The target was a GIY-YIG nuclease family protein from Bacteroidota.

Target sequence: MKTKKELKDIYKEMKFKMGVFQIRNMVNGKIYVEGSLDLVAIWNRHKFQLKMGVHPNEELQNDWKELGEEHFAYEILSEIKQDDTENVDYLKEVRQLELLFIEELQPFDEKGYNRRRRV

Starting nanobody, numbered sequentially along its chain: QVQLVESGGGLVQAGGSLRLSCAASGFTGSDRMTAWFRRAPGKEREFVAAISGSYGLRFYTDSVKGRFTISRDHAKNTVSLQMNSLRPEDTAVYYCATTSREEERVYWGQGTRVTVSA

Here is the predicted structure of the unmutated complex.
Amino acid sequence: MKTKKELKDIYKEMKFKMGVFQIRNMVNGKIYVEGSLDLVAIWNRHKFQLKMGVHPNEELQNDWKELGEEHFAYEILSEIKQDDTENVDYLKEVRQLELLFIEELQPFDEKGYNRRRRV
Amino acid sequence: QVQLVESGGGLVQAGGSLRLSCAASGFTGSDRMTAWFRRAPGKEREFVAAISGSYGLRFYTDSVKGRFTISRDHAKNTVSLQMNSLRPEDTAVYYCATTSREEERVYWGQGTRVTVSA
């Protein structure tokens, strides 16, 4: 039986994977790029939404329904390691890193599922 | 006007070192992520390394970890990429880029060429 202290120690040693990932359609090469504070949780959420037919990205949802889960890959593009630096605004860091990858990869239109920002 | 200027590229033998520098001018605000990307001949541009503005957090693509170090000199408003143990596959034009949170935009330099001979 684990003590309260042992449970806290296990939780403290949990590492959250933060960073930027892509979902890649292996048939047509289209990608969806996104940053997250929890790369495991966000992928599980995307999979759940796609399986249930309620994913907010209509084009990705349609391709997932047509092709099936086996034709999509989840790939981490860059990981931010959580360290001992205090007061880091990791969401800000993730969003800036996401912006860099979206600019580089241009995951829009025929290349991907991201929506262009028209300004 | 906003400008990023890269320097420090050149020809070096495998196993050698180069230090790239990125000088920024015309930017307001201090909390900018600055990154290095590279484009090898016939390939798409790829991420190499980045350094955050406020916290100095450093990010590297896997193929350069342990060999490249990104750093910032606040007094000179420059970001540098120290490249050690260079390999022929590091041959590319290296581009400096910086973000603008307020505009959700990336600004690019013109690039500096690095050639690593076998």

However plausible, the structures and binding effects described here were computed, not measured.

## S52E

In the nanobody's CDR2, S52 only grazed target E93. Replacing it with glutamate weakened the modelled interaction, so the starting design remained the template, the best design so far and the parent of the next mutant. E52 could not be placed with confidence. A longer, charged side chain may have fitted poorly here, and repulsion from E93 could have added to the cost.

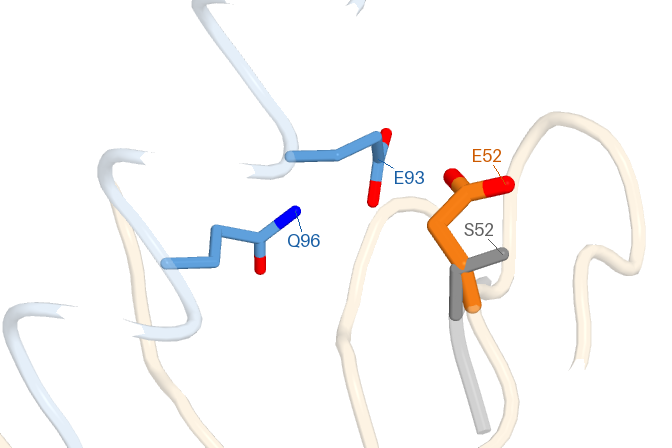
S52E near target E93 and Q96, with the old side chain in gray, the new one in orange and target residues in blue. Here and below, any dashes link polar atoms that lie close in one sampled model; the text goes by what most predictions agree on, which may be fewer bonds.

## A35D

The methyl group of CDR1 residue A35 rested against target L100. Aspartate in its place was predicted to be damaging. No reliable pose emerged, but pressing a carboxylate against leucine would probably strip water from the charge without supplying a polar partner.

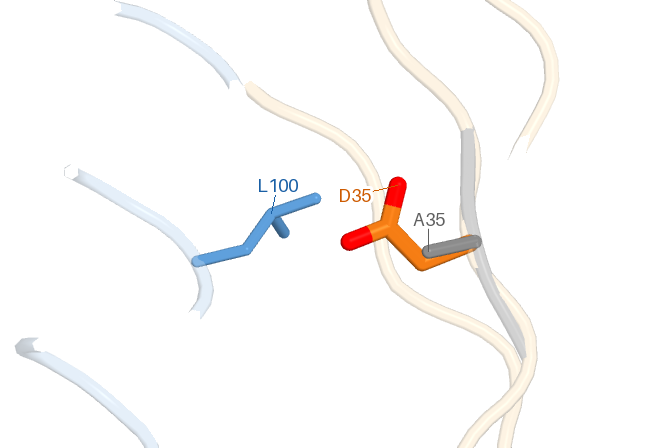
A35D laid onto the template's pose, beside target L100.

## Y55P

Y55, in CDR2, lay against target N87 and V88 and formed a hydrogen bond with the backbone of N87. With proline here, the modelled interaction got stronger, and this mutant became the template. P55 kept only the V88 contact, and a hydrogen bond between nanobody W108 and target E103 also disappeared. These losses did not explain the gain; proline may have steadied the loop in a shape suited to binding.

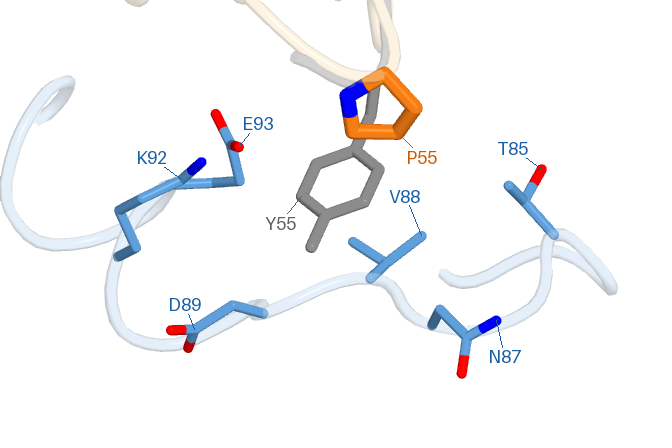
Y55P with target T85, N87, V88, D89, K92 and E93.

## A97Q

At the base of CDR3, A97 was just within reach of target L100. Substitution with glutamine was expected to hurt badly. The mutant's binding geometry was uncertain, although a plausible reading was that the space occupied by a methyl group could not hold a much longer side chain.

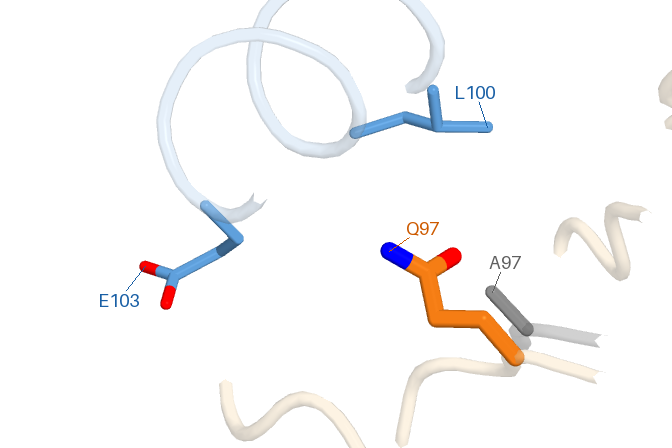
A97Q near target L100 and E103.

## T99Q

CDR3 residue T99 made a hydrogen bond to target Q96 and lay against Q96, L99 and L100. Glutamine was predicted to be tolerated but offered no advantage and was not kept. Q99 touched both leucines and made backbone-mediated hydrogen bonds with Q96 and L100. Nanobody S52 and R58 gained hydrogen bonds to target E93 and K81, respectively, while nanobody M33 lost its bond to Q96 and its contact with L100. Gains and losses apparently cancelled.

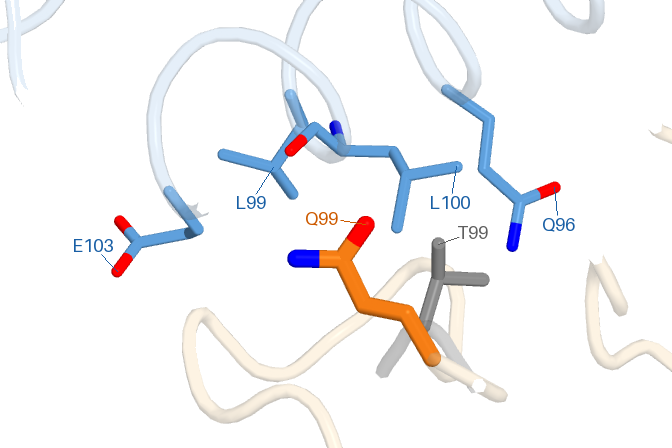
T99Q among target Q96, L99, L100 and E103.

## S54R

A backbone hydrogen bond linked S54 of CDR2 to target K92. Arginine left the modelled interaction essentially unchanged, and the template retained serine. R54 only brushed target K92 and E93, while nanobody F59 picked up a contact with target L97. The long side chain seemed to find no useful partner.

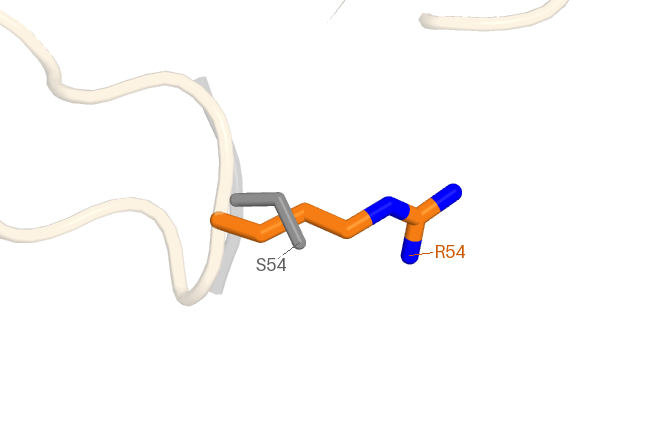
S54R, with no target residue close enough to be drawn.

## D31E

D31 of CDR1 formed a salt bridge with target K92. Lengthening it to glutamate made the modelled interaction weaker. E31 still paired with K92, so the contacts gave no clear cause. The extra methylene may have made the same ion pair more costly to hold in position.

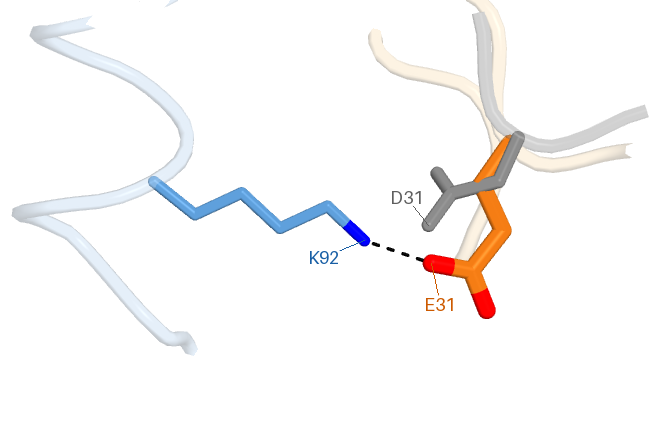
D31E beside target K92.

## R105F

R105, in CDR3, had only marginal contact with target L99. Phenylalanine at this position was predicted to be severely damaging. Without a trustworthy pose the reason remained open, but a broad, rigid ring might have disturbed a loop that accommodated a flexible chain.

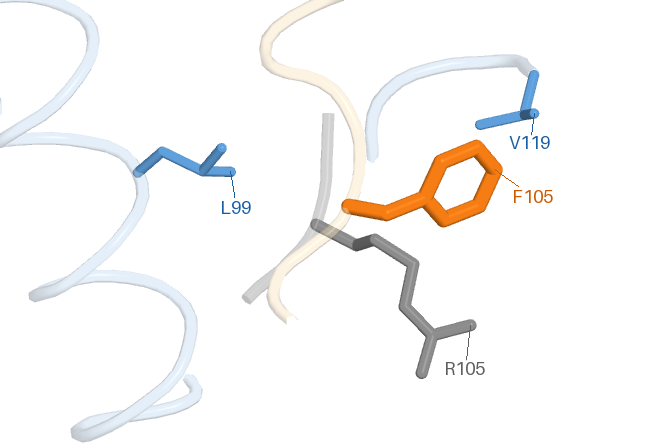
R105F with target L99 and V119.

## R101L

CDR3 residue R101 lay along a target helix, touching K92 and Q96. Its replacement by leucine was predicted to be advantageous, and R101L joined Y55P in the template. L101 preserved both contacts and added target R95. Elsewhere, nanobody F59 met target L97 and nanobody W108 regained its hydrogen bond to target E103, although framework R45 lost its salt bridge to target E104. Leucine probably suited the aliphatic stems of K92 and R95 while removing a positive charge from their vicinity.

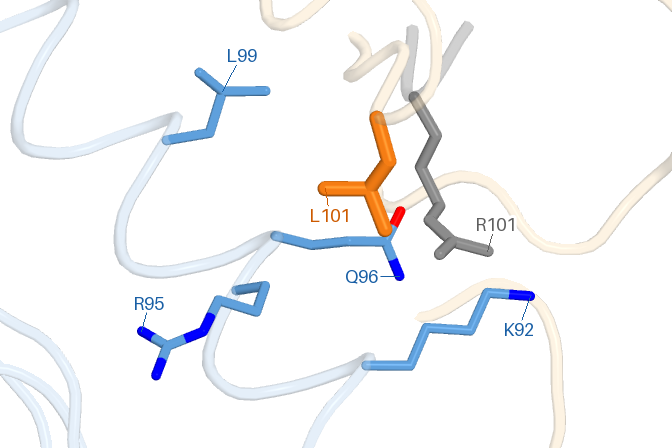
R101L against target K92, R95, Q96 and L99.

## F59M

The ring of CDR2 residue F59 contacted target I80 and L97, on a strand and a helix respectively. Methionine was expected to help, and it too entered the template. M59 held the same partners. In the framework, R45 recovered its salt bridge to target E104 and F47 reached target S78, whereas W108 lost its bond to target E103. Nanobody T99 also drew away from target L99. A flexible hydrophobic chain may have let the neighbouring surfaces settle together more comfortably.

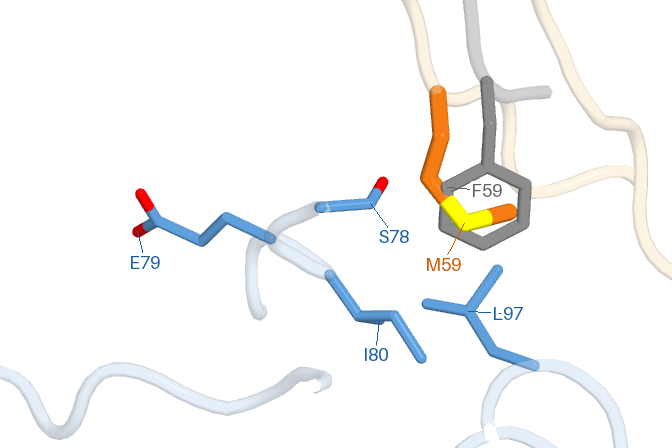
F59M with target S78, E79, I80 and L97.

## A35N

Nanobody A35 still sat against target L100 in the updated template. When it became asparagine, the modelled interaction got much weaker. N35 maintained that contact, but nanobody M33 lost L100 and nanobody M59 lost target L97. Even an uncharged amide seemed too large or too polar for the site, and a new contact between framework W108 and L100 did not compensate.

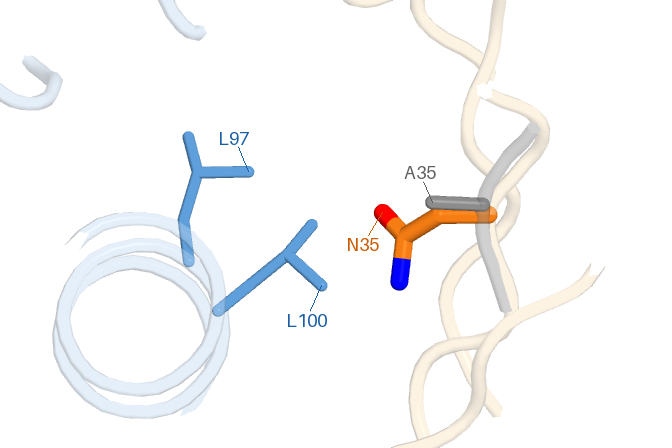
A35N near target L97 and L100.

## R105M

Methionine replaced R105, the CDR3 residue that skimmed target L99. The substitution was predicted to be tolerated, with no gain to carry forward. M105 touched L99 just as lightly. Arginine's charge therefore appeared dispensable, which suggested that phenylalanine had suffered because of its shape.

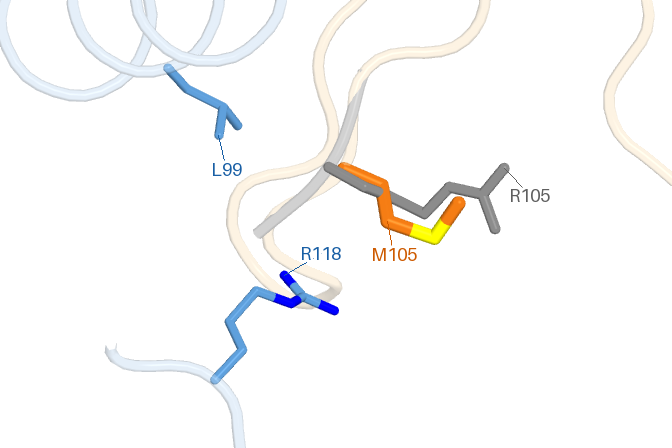
R105M with target L99 and R118.

## R32T

R32 of CDR1 made only glancing contact with target Q96. Threonine was expected neither to help nor to hurt, and the template stayed as it was. T32 remained at the fringe of Q96, while nanobody T99 gained a contact with target L99 and nanobody F47 lost one with target S78. Neither length nor charge seemed to matter much here.

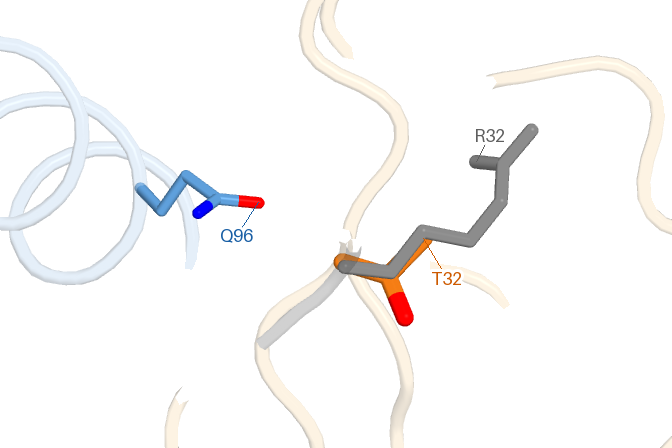
R32T beside target Q96.

## M33L

CDR1 residue M33 spread across target E93, Q96, L97 and L100 and made a backbone hydrogen bond to Q96. With leucine, the modelled interaction was about as strong as before, and methionine was retained. L33 kept the hydrogen bond and the packing with Q96 and L97, but no longer reached E93 or L100. A hydrophobic group of similar bulk apparently covered enough of the helix.

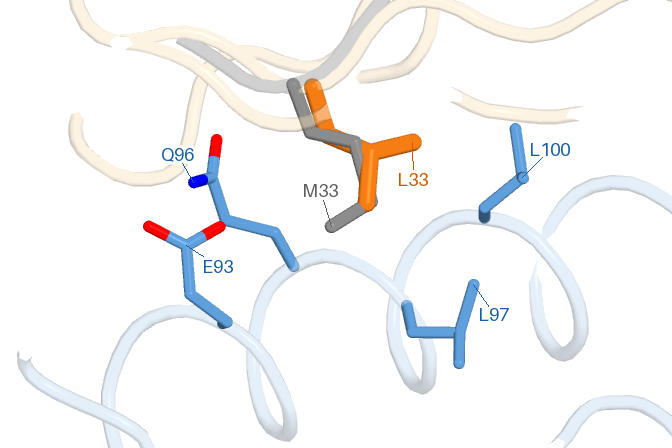
M33L among target E93, Q96, L97 and L100.

## A35V

Valine added a pair of methyl groups to nanobody A35, where it met target L100. This was expected to hurt considerably. V35 still touched L100, but nanobody M59 separated from target L97, as it had in the asparagine mutant. Because a nonpolar replacement also fared poorly, size was the likeliest common problem at this position.

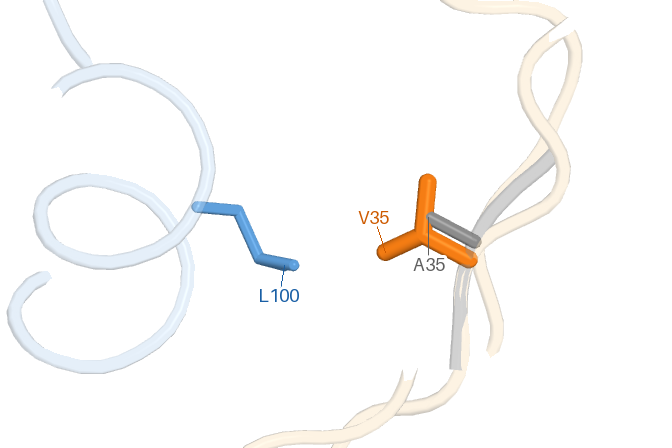
A35V against target L100.

## S52K

S52 of CDR2, at the edge of target E93, was changed to lysine. The modelled interaction became far weaker. This happened even though K52 lay against E93 and formed a salt bridge with it, and nanobody L57 also reached E93. Since long side chains of either charge were unfavorable, the site probably needed a small residue, with crowding or loss of hydration outweighing the new ion pair.

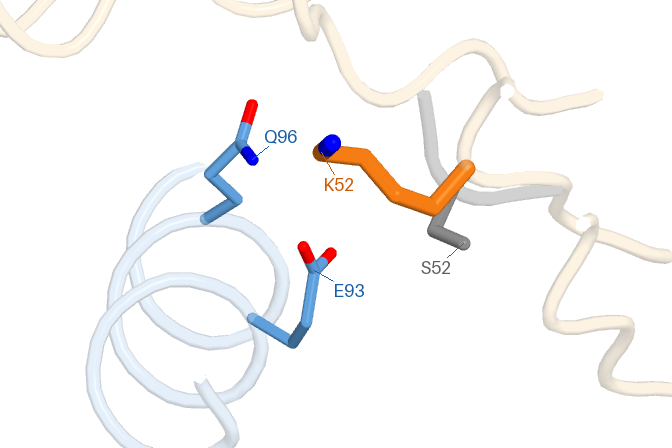
S52K near target E93 and Q96.

## A97F

CDR3 residue A97, which scarcely reached target L100, was exchanged for phenylalanine. The substitution was predicted to be highly damaging. F97 contacted target L100 and E103, but nanobody M33, A35 and R45 lost their packing with target E93, L100 and E104, respectively. Together with the glutamine result, this suggested that bulk here displaced a better arrangement, whatever new contacts it brought.

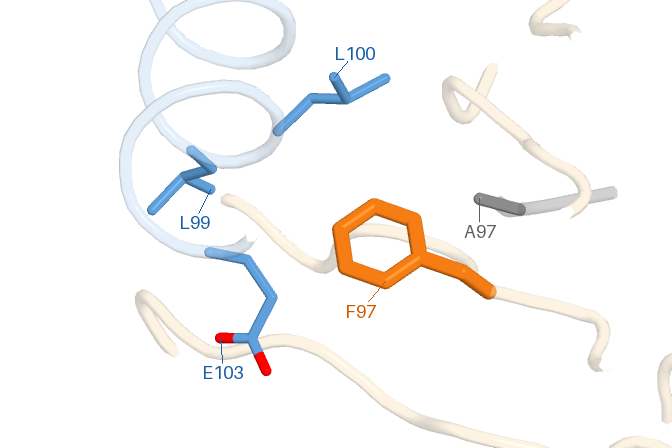
A97F with target L99, L100 and E103.

## M33A

Alanine truncated M33, the CDR1 side chain spanning target E93, Q96, L97 and L100. A much weaker modelled interaction resulted. A33 retained only its packing and backbone hydrogen bond with Q96, and nanobody P55 lost target V88. As both alanine and leucine preserved that hydrogen bond, the difference between them probably lay in hydrophobic coverage of the helix, particularly at L97.

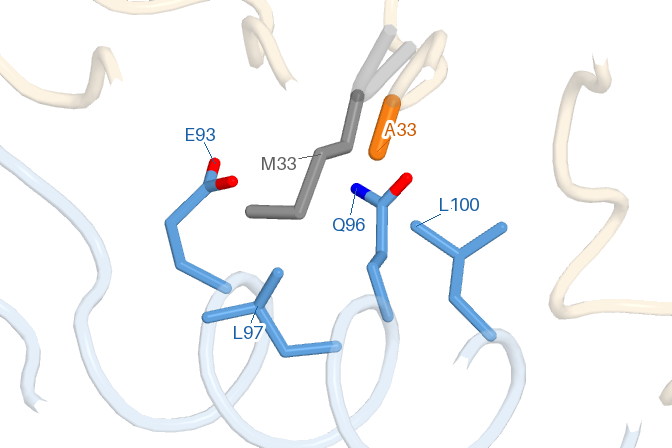
M33A among target E93, Q96, L97 and L100.

## R32H

Histidine took the place of R32, which lightly touched target Q96 from CDR1. This mutant was predicted to be tolerated but did not displace the template. H32 was similarly peripheral and no other contacts shifted, supporting the view that this side chain contributed little to recognition.

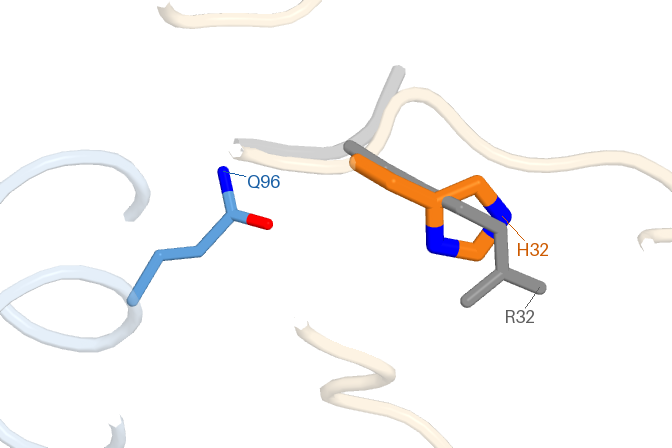
R32H beside target Q96.

## The final design and the target's preferences

The best design carried Y55P, R101L and F59M, and its modelled interaction was far stronger than that of the starting nanobody.

Final sequence: QVQLVESGGGLVQAGGSLRLSCAASGFTGSDRMTAWFRRAPGKEREFVAAISGSPGLRMYTDSVKGRFTISRDHAKNTVSLQMNSLRPEDTAVYYCATTSLEEERVYWGQGTRVTVSA

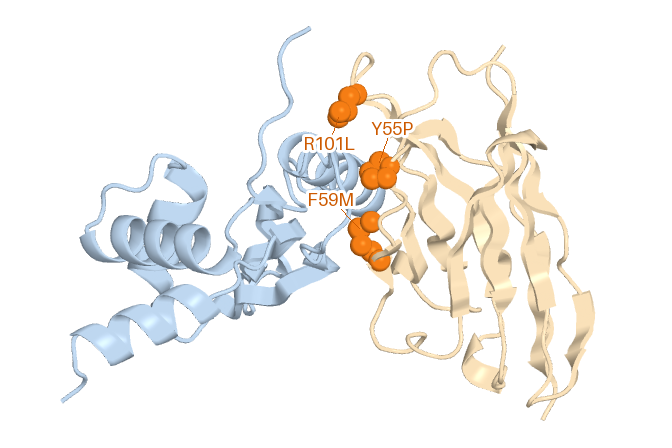
The final complex, with the target in pale blue, the nanobody in pale orange and the side chains introduced by Y55P, F59M and R101L as orange spheres.

The predictions favored close, largely hydrophobic coverage of the target helix from K92 to E104. On the nanobody, that meant methionine or leucine at 33, leucine over arginine at 101, and methionine over phenylalanine at 59, bridging target I80 and L97. Proline was preferred to tyrosine at 55, beside target V88, and aspartate to glutamate at 31, opposite target K92. Nanobody position 99 accepted threonine or glutamine. Nanobody F37, R45, F47, L57 and V106 also contacted the target but were not varied.

The predictions also favored keeping nanobody A35, S52 and A97 small: every enlargement tried was expected to hurt, even when it added packing or a salt bridge. They argued as well against truncating nanobody M33 or placing phenylalanine at 105, whereas the substitutions tried at 32 and 54 made little difference.